# Mutations in an antibody Fv directed at a FeoA-like protein

The target is the ferrous iron transporter FeoA-like domain-containing protein from Clostridia.

Target sequence: MQALSTAAPGKVYTIKWMFGLPEVLDIIRNCQIEEGSEIRVFEKFNGGLIIGNKHKRIAISDDAAARIQV

Starting Fv, with heavy and light chains each numbered sequentially: VH: EVQLVESGGGLVQPGGSLRLSCAASGFSFYSVSMNWVRQAPGKGLEWVGEIRSKLDSYTTHYAESVKGRFTISRDDSKNSLYLQMNSLKTEDTAVYYCARLYRSNPRYLILAGGMDPWGQGTTVTVSS VL: DIVMTQTPLSLSVTPGQPASISCKSSQSLLLVVSMTGLNWVLQKPGQSPQRLIYEVSNRSSGVPDRFSGSGSGTDFTLKISRVEAEDVGVYYCMQYKGPVTFGQGTKLEIK

Folding the sequences together gives this model.
């Protein structure tokens, strides 16, 4: 189990737990990304990473990703 | 079902005022940017303005053509978006749409979905 | 403001033939690394606008695969491989990197 912020690009992870501001978590869940979801890490950039599935991609900051366990 | 329904359009004289409403359902209204877009008869789409979420301190932005005359507000407890239009001009005649926009907050999230959904529109006619 | 320029502004197409619409922005629409803030919006006659394509190339739910979007940076293209009667309407590109702006629209008609 590791923070999403430490995840490697190109790999698939399963979300174990999500913590953070309720508003931010609601946005992530509205993208059909929640605890138990499989997500791919597409890229990492200075300050965040791009994650998603075959239908949706979101960029998430390191701060928000540090509160998500995979 | 995600839905946006505008209301409050009508006929008003130049210099008059009108208040539009947009009722939202089926999504977390408080977490997204809400926008007004208008379309004059026979013309293209023109962005009117936005109000951002609580996470972005409800910051508002307006097109130059309406700045100082229009005010956008929201009531997250009622899932409602509003457009107060003052000092109306004939060129404000249009169908007014509300639309959801997933706006980036660089501290937390960047979203690429853009503007979706759009409401059905409400017609404002400004004429003598 | 980011200016969006569409060409052509009007297009008359025989059913079954391809169509192509160009959209150019006055500055890059890149949000981060590989995410781009560009929608294509369709307004069918008598209807409200509806999102057709998001993030350059992703079709909205229910959009047929004869629609495809491409491009990057400042140059974008919407293609319809075989135009059908139901495709008539006005197509807009729009950007949401900055304050939202729309292209002028391209009216698609069947001849």
């Amino acid at each position: 189990m590791q923070a999403l912020s430490t995840a490697a690009p190109g790999k698939v992870y399963t979300i174990k737990w999500m913590f953070g501001l309720p508003e931010v978590l609601d946005i992530i869940r509205n993208c059909q990304i929640e605890e138990g979801s499989e997500i791919r890490v597409f890229e990492k950039f200075n300050g965040g990473l791009i994650i998603g599935n075959k239908h949706k991609r979101i960029a998430i900051s390191d701060d928000a990703a540090a509160r998500i366990q995979v | 079902e995600v839905q946006l329904v505008e209301s409050g359009g009508g006929l008003v004289q130049p210099g008059g005022s009108l208040r539009l409403s947009c009722a939202a359902s089926g999504f977390s209204f408080y977490s997204v940017s809400m926008n007004w877009v208008r379309q004059a008869p026979g013309k293209g789409l023109e962005w009117v303005g936005e109000i951002r979420s609580k996470l972005d301190s409800y910051t508002t932005h307006y097109a130059e053509s309406v700045k100082g005359r229009f005010t956008i507000s929201r009531d997250d407890s009622k899932n409602s978006l509003y457009l107060q239009m003052n000092s109306l001009k004939t060129e404000d005649t249009a169908v007014y749409y509300c639309a959801r926009l997933y706006r980036s907050n660089p501290r937390y999230l960047i979203l690429a979905g853009g503007m979706d959904p759009w409401g059905q529109g409400t017609t404002v006619t400004v004429s003598s | 403001d980011i200016v969006m320029t569409q060409t052509p502004l009007s297009l008359s197409v025989t059913p079954g033939q391809p169509a192509s619409i160009s959209c150019k922005s006055s500055q890059s629409l890149l949000l981060v690394v590989s995410m781009t803030g560009l929608n294509w919006v369709l307004q069918k006659p008598g209807q409200s606008p509806q999102r057709l394509i998001y993030e350059v190339s992703n079709r909205s739910s229910g959009v047929p695969d004869r629609f495809s979007g491409s491009g990057s940076g400042t140059d974008f293209t919407l293609k319809i491989s075989r135009v059908e009667a139901e495709d008539v309407g006005v197509y807009y590109c729009m950007q949401y990197k900055g304050p939202v702006t729309f292209g002028q629209g391209t009216k698609l008609e069947i001849k």

All structures and binding effects here are computed predictions, not experimental measurements.

## Light serine 34 to asparagine

Light Ser34, in CDR-L1, hydrogen-bonds to target Glu43 and, through its backbone, to target Arg57. Does asparagine loosen the binder's hold?

Result: Yes, the predicted hold weakens, and no reliable pose emerges. The longer side chain may not fit this polar site. The starting design remains the parent sequence, the best so far.

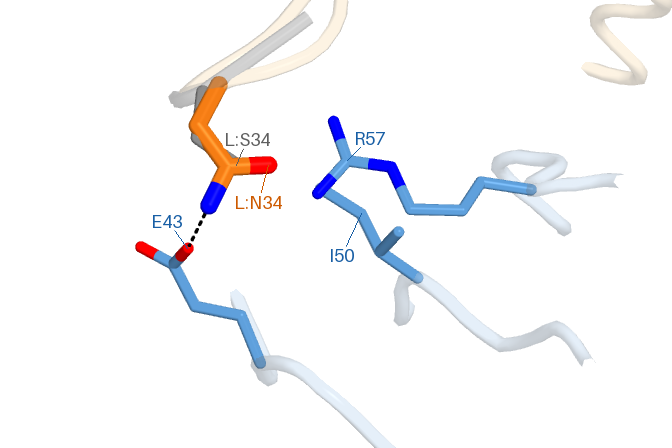
Light serine 34 to asparagine, with the old side chain gray, the new one orange, and target Glu43, Ile50 and Arg57 blue. These views use one predicted model apiece and draw its polar contacts as dashes; the description keeps to bonds found in a majority of the models.

## Heavy isoleucine 110 to proline

Heavy Ile110, in CDR-H3, shares a backbone-to-backbone hydrogen bond with target Ala59. How does proline rate as a replacement?

Result: Very harmful to predicted binding, leaving the pose uncertain. Proline lacks an amide hydrogen and restricts the backbone, which probably disrupts the pairing.

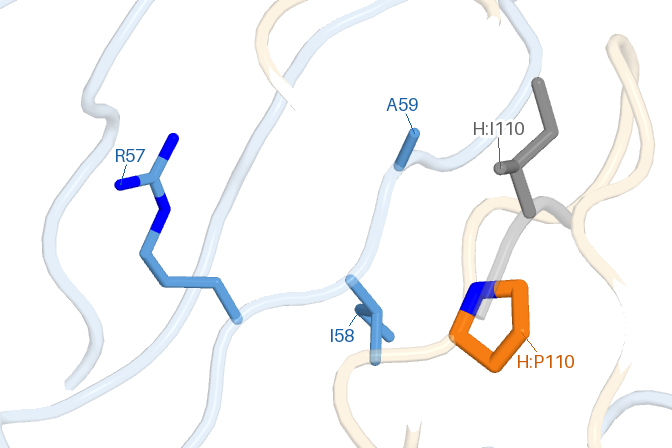
Heavy isoleucine 110 to proline, overlaid on the parent pose beside target Arg57, Ile58 and Ala59.

## Heavy leucine 55 to isoleucine

Heavy Leu55, in CDR-H2, only grazes target Leu21 and Val24. Does isoleucine leave binding unchanged?

Result: Yes, predicted binding is about the same, so leucine stays. Isoleucine rests against target Glu23, and heavy Ser31 gains a hydrogen bond to target Asn30, without evident benefit.

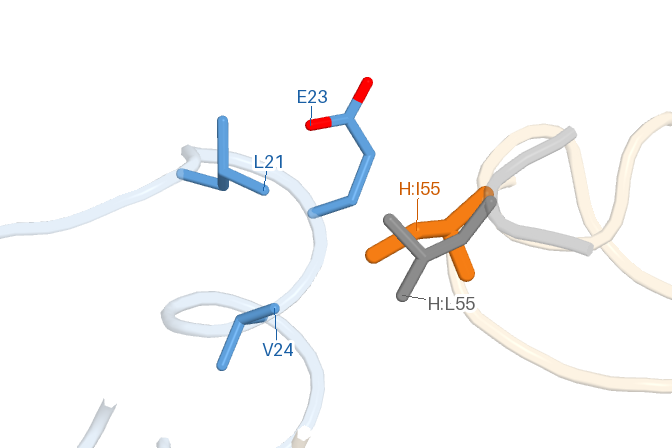
Heavy leucine 55 to isoleucine, near target Leu21, Glu23 and Val24.

## Heavy lysine 54 to arginine

Heavy Lys54, in CDR-H2, scarcely reaches target Glu23. Is arginine likely to reinforce the interaction?

Result: Yes, the modelled interaction is reinforced, and this variant becomes the parent sequence. Arginine forms a salt bridge with target Glu23, probably helped by its longer reach and broad charged group.

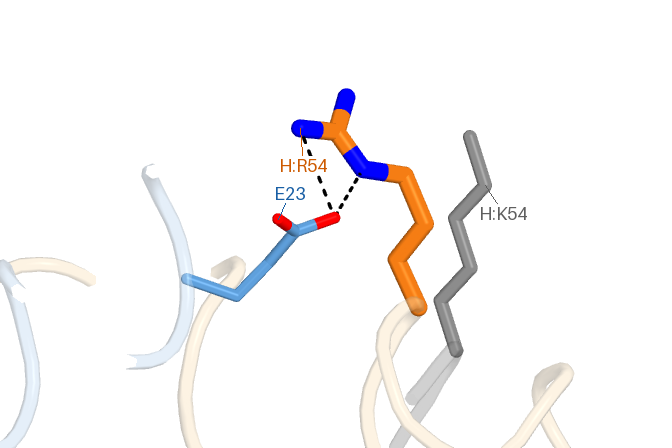
Heavy lysine 54 to arginine, beside target Glu23.

## Heavy arginine 107 to tryptophan

The backbone of heavy Arg107, in CDR-H3, hydrogen-bonds to target Ser61. With tryptophan here, is the complex more or less stable?

Result: Less stable, by prediction. Tryptophan merely brushes target Ser61. Heavy Tyr108 loses contact with target Leu21, and heavy Leu109 with target Val24 and Ile28, suggesting that the bulky ring shifts the loop.

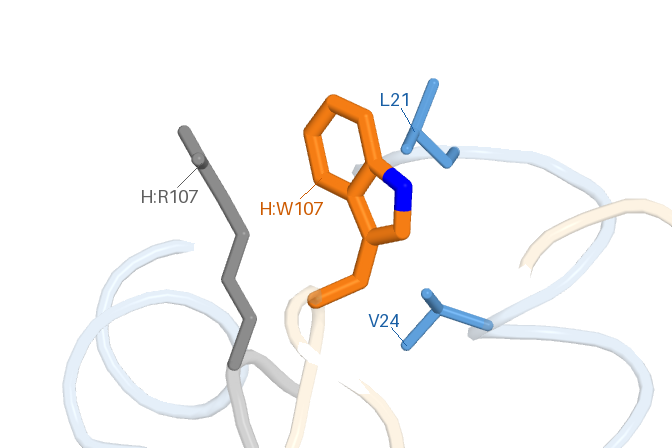
Heavy arginine 107 to tryptophan, with target Leu21 and Val24.

## Heavy isoleucine 110 to threonine

In the parent sequence, heavy Ile110 lies against target Ala59 and pairs with its backbone. Does threonine reduce the binder's hold?

Result: No, the predicted hold becomes firmer, and the mutation is kept. The backbone pairing survives, while heavy Tyr108 loses one hydrogen bond to target Ser61 and light Val32 parts from target Phe45. These contacts do not explain the gain.

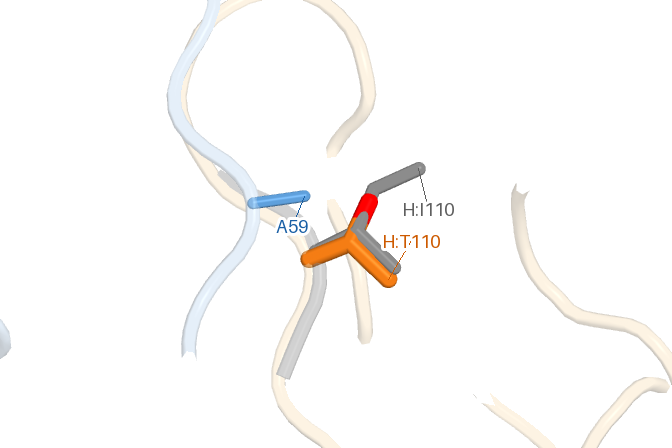
Heavy isoleucine 110 to threonine, beside target Ala59.

## Light valine 33 to phenylalanine

Light Val33, in CDR-L1, nestles against target strand residues Glu43, Phe45 and Ile50. How does phenylalanine rate here?

Result: Very harmful to modelled binding, with no dependable pose. The ring is probably too large for the space valine fills.

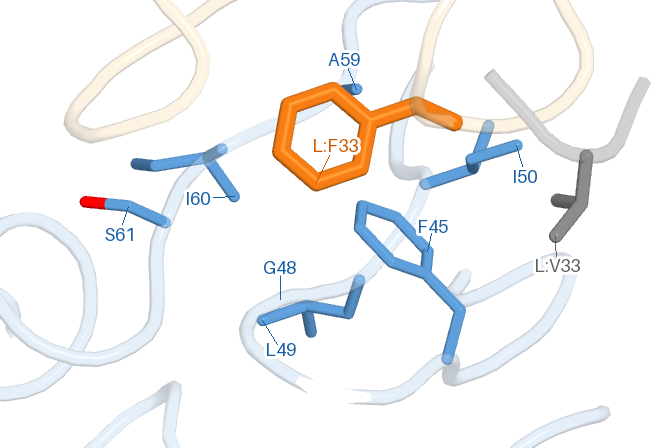
Light valine 33 to phenylalanine, overlaid on the parent pose near target Phe45, Ile50 and Ala59.

## Light methionine 35 to arginine

Light Met35, in CDR-L1, contacts target Ile50, Arg57, Ile58 and Ala59. Does arginine leave binding unchanged?

Result: No, predicted binding falls sharply, and the binder cannot be placed reliably. A positive charge likely suits neither this largely nonpolar patch nor the neighboring target Arg57.

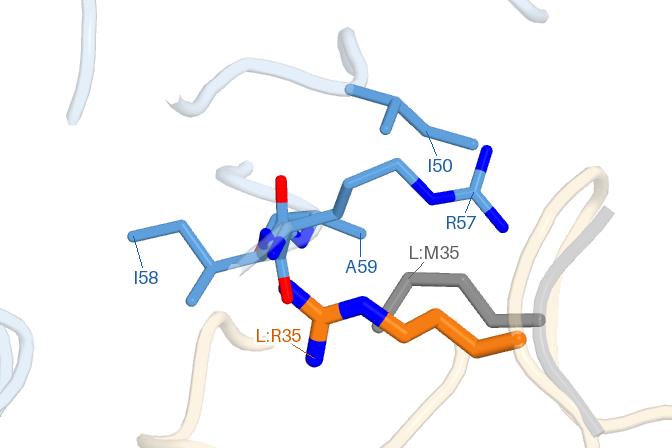
Light methionine 35 to arginine, overlaid on the parent pose near target Ile50, Arg57, Ile58 and Ala59.

## Heavy leucine 109 to tryptophan

Heavy Leu109, in CDR-H3, sits among target helix residues Val24, Ile27 and Ile28 and strand residue Ile60. Is tryptophan likely to reinforce the interaction?

Result: No, the computed interaction is undermined. Tryptophan keeps target Val24 and Ile27 but trades Ile28 and Ile60 for Ile58. Heavy Ser28 gains a hydrogen bond to target Asp26, yet heavy Ser31, heavy Leu55 and light Val33 lose packing. Accommodating the ring may displace other loops.

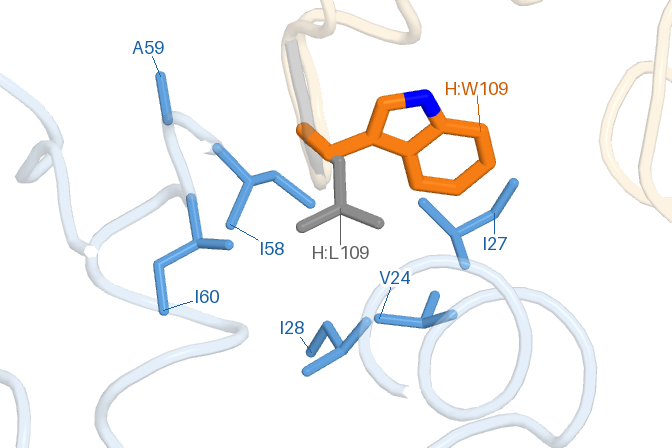
Heavy leucine 109 to tryptophan, among target Val24, Ile27, Ile28, Ile58 and Ile60.

## Heavy arginine 54 to valine

Heavy Arg54 forms the salt bridge with target Glu23. With valine instead, is the complex more or less stable?

Result: Far less stable in the prediction, with no trustworthy pose. Short, uncharged valine cannot make that bridge, which probably contributes to the loss.

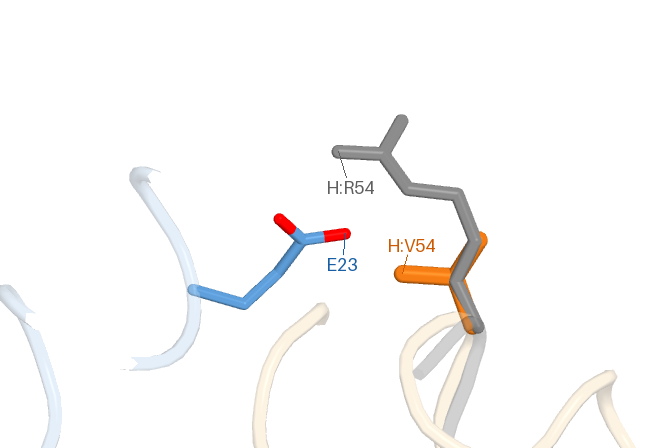
Heavy arginine 54 to valine, overlaid on the parent pose beside target Glu23.

## Heavy serine 28 to threonine and heavy leucine 109 to valine

Heavy Ser28, in CDR-H1, skims target Asp26, while heavy Leu109 contacts target Val24, Ile27, Ile28 and Ile60. Do threonine and valine, respectively, loosen the hold?

Result: No, the predicted hold tightens, and both mutations enter the parent sequence. Threonine settles against target Asp26, and valine retains target Ile27 and Ile28. Heavy Ser31 leaves target Ile27 and replaces heavy Tyr102 in hydrogen-bonding to target Asn30. Neither mutation can be credited alone.

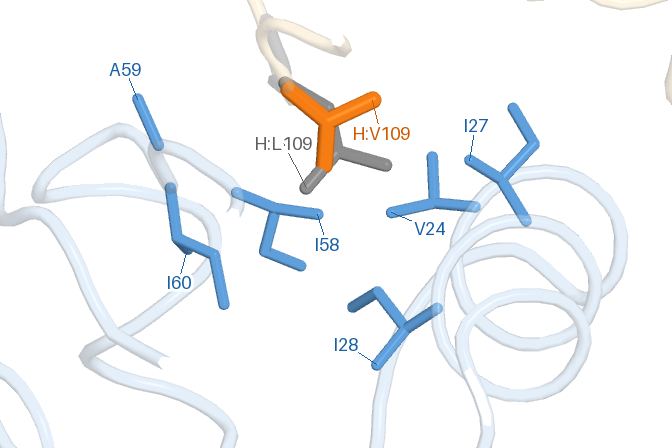
Heavy leucine 109 to valine, among target Val24, Ile27, Ile28 and Ile60.

## Heavy valine 109 to phenylalanine

Heavy Val109 touches target Ile27 and Ile28. How does phenylalanine rate in its place?

Result: Roughly neutral for predicted binding, so valine stays. The ring contacts target Val24, Ile27 and Ile58, while heavy Thr28 and Tyr30 lose packing against target Asp26. Gains and losses may cancel, so size alone seems a poor guide here.

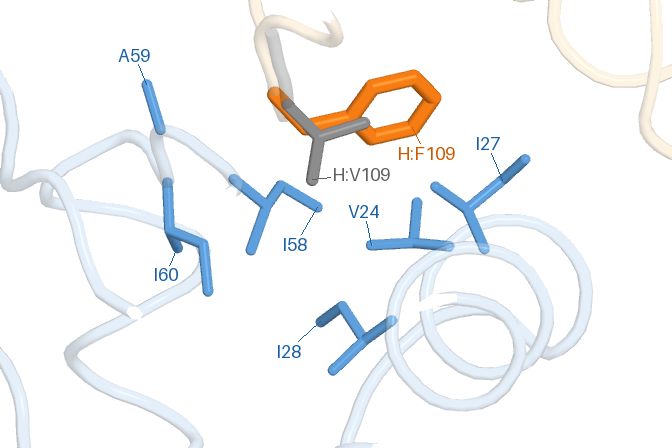
Heavy valine 109 to phenylalanine, among target Val24, Ile27, Ile28 and Ile58.

## Heavy leucine 55 to tyrosine

Heavy Leu55 now rests on target Glu23 and Val24. Does tyrosine leave binding unchanged?

Result: No, computed binding drops steeply. Tyrosine touches target Glu23 and hydrogen-bonds to target Asp26, and heavy Asn105 bonds to target Glu23. However, heavy Thr28 and Tyr30 lose contacts with the same helix, suggesting that the ring crowds out CDR-H1.

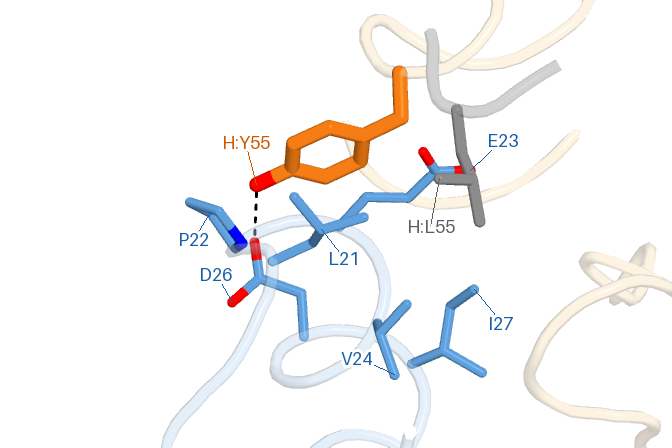
Heavy leucine 55 to tyrosine, near target Pro22, Glu23, Val24 and Asp26.

## Heavy threonine 28 to serine and heavy threonine 110 to isoleucine

Heavy Thr28 leans on target Asp26, and heavy Thr110 pairs with the backbone of target Ala59. Is restoring serine and isoleucine likely to reinforce the interaction?

Result: No, the predicted interaction is greatly undermined. Both contacts persist, and the lost hydrogen bond from heavy Ser31 to target Asn30 hardly explains so large a drop. The earlier single mutation favoring heavy Thr110 suggests that its removal contributes.

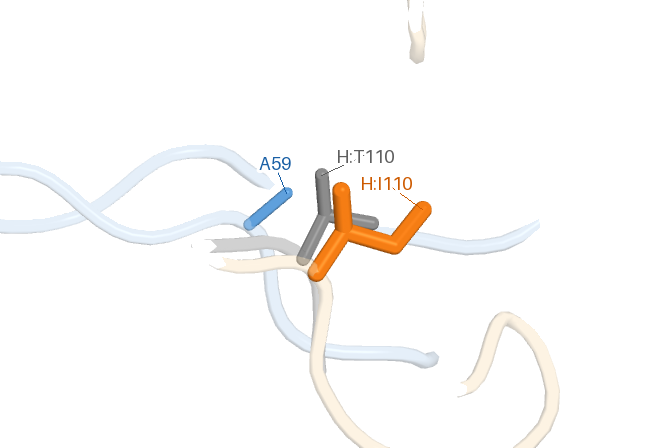
Heavy threonine 110 to isoleucine, beside target Ala59.

## Heavy serine 104 to phenylalanine

Heavy Ser104, in CDR-H3, makes no consistent target contact. With phenylalanine here, is the complex more or less stable?

Result: Much less stable, as modelled. The ring reaches target Ala59, and heavy Val109 gains target Val24 and Ile60, but heavy Thr28 and Tyr30 lose helix contacts. The added bulk may tilt the binder.

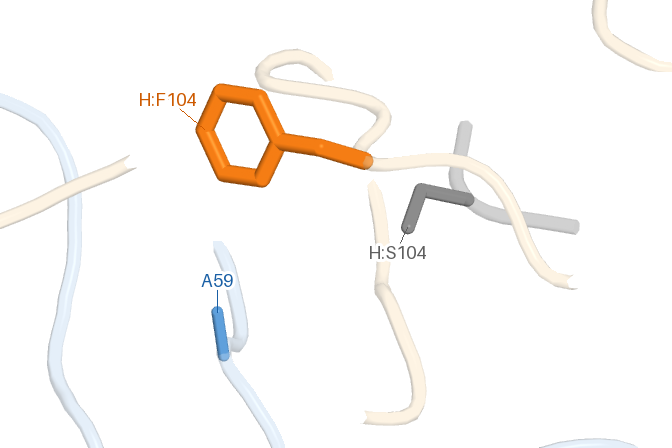
Heavy serine 104 to phenylalanine, beside target Ala59.

## Heavy tyrosine 30 to arginine

Heavy Tyr30, in CDR-H1, lies across target Glu23 and Asp26, hydrogen-bonding to the latter and to the backbone of target Pro22. Does arginine reduce the hold?

Result: Yes, the expected hold is reduced. Arginine forms a salt bridge with target Asp26, which apparently cannot replace tyrosine's packing and hydrogen bonds.

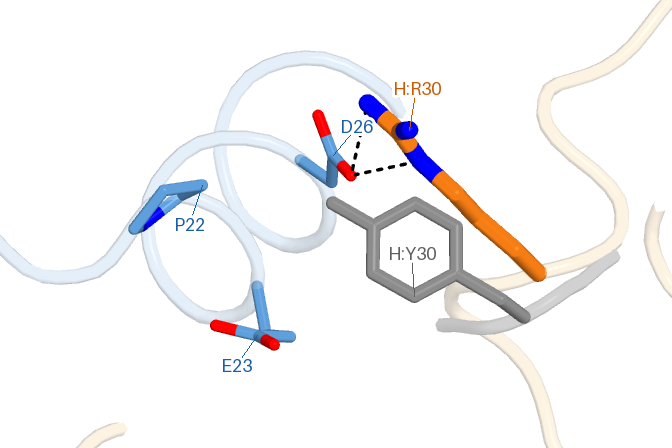
Heavy tyrosine 30 to arginine, near target Pro22, Glu23 and Asp26.

## The overall best design

The best variant carries four heavy-chain mutations: serine 28 to threonine, lysine 54 to arginine, leucine 109 to valine and isoleucine 110 to threonine. Its predicted binding is far better than the starting design's.

Final sequence: VH: EVQLVESGGGLVQPGGSLRLSCAASGFTFYSVSMNWVRQAPGKGLEWVGEIRSRLDSYTTHYAESVKGRFTISRDDSKNSLYLQMNSLKTEDTAVYYCARLYRSNPRYVTLAGGMDPWGQGTTVTVSS VL: DIVMTQTPLSLSVTPGQPASISCKSSQSLLLVVSMTGLNWVLQKPGQSPQRLIYEVSNRSSGVPDRFSGSGSGTDFTLKISRVEAEDVGVYYCMQYKGPVTFGQGTKLEIK

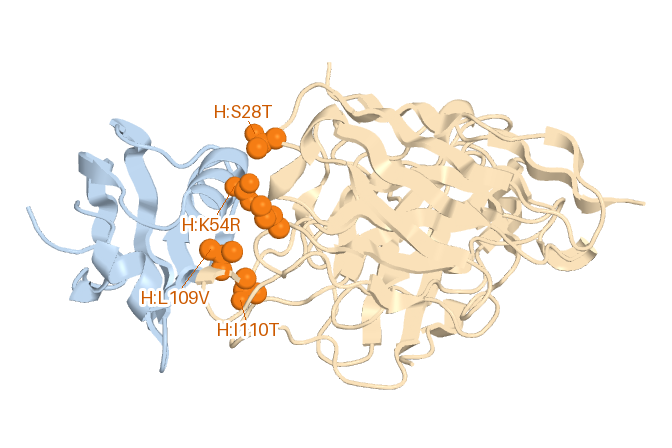
The final complex, with the target pale blue, the binder pale orange and side chains that differ from the start as orange spheres.

## What this target wants from a binder

Along the target helix, the predictions favor arginine at heavy 54 to pair with target Glu23, tyrosine at heavy 30, and leucine or isoleucine at heavy 55. Heavy 109 faces a hydrophobic patch around target Ile27. Valine there is favored together with heavy Thr28, and phenylalanine does about as well.

At target Ala59 and Ser61, the predictions favor intact backbone pairing by heavy Thr110 and Tyr108. On the target strands, they favor compact light Val33, small polar light Ser34 and uncharged, flexible light Met35.

They disfavor proline at heavy 110, valine at heavy 54, asparagine at light 34, and arginine at heavy 30 or light 35. The aromatic rings tried at light 33 and heavy 55, 104 and 107 also fare poorly, as does tryptophan at heavy 109. A new local contact seems worth little when it costs established contacts elsewhere.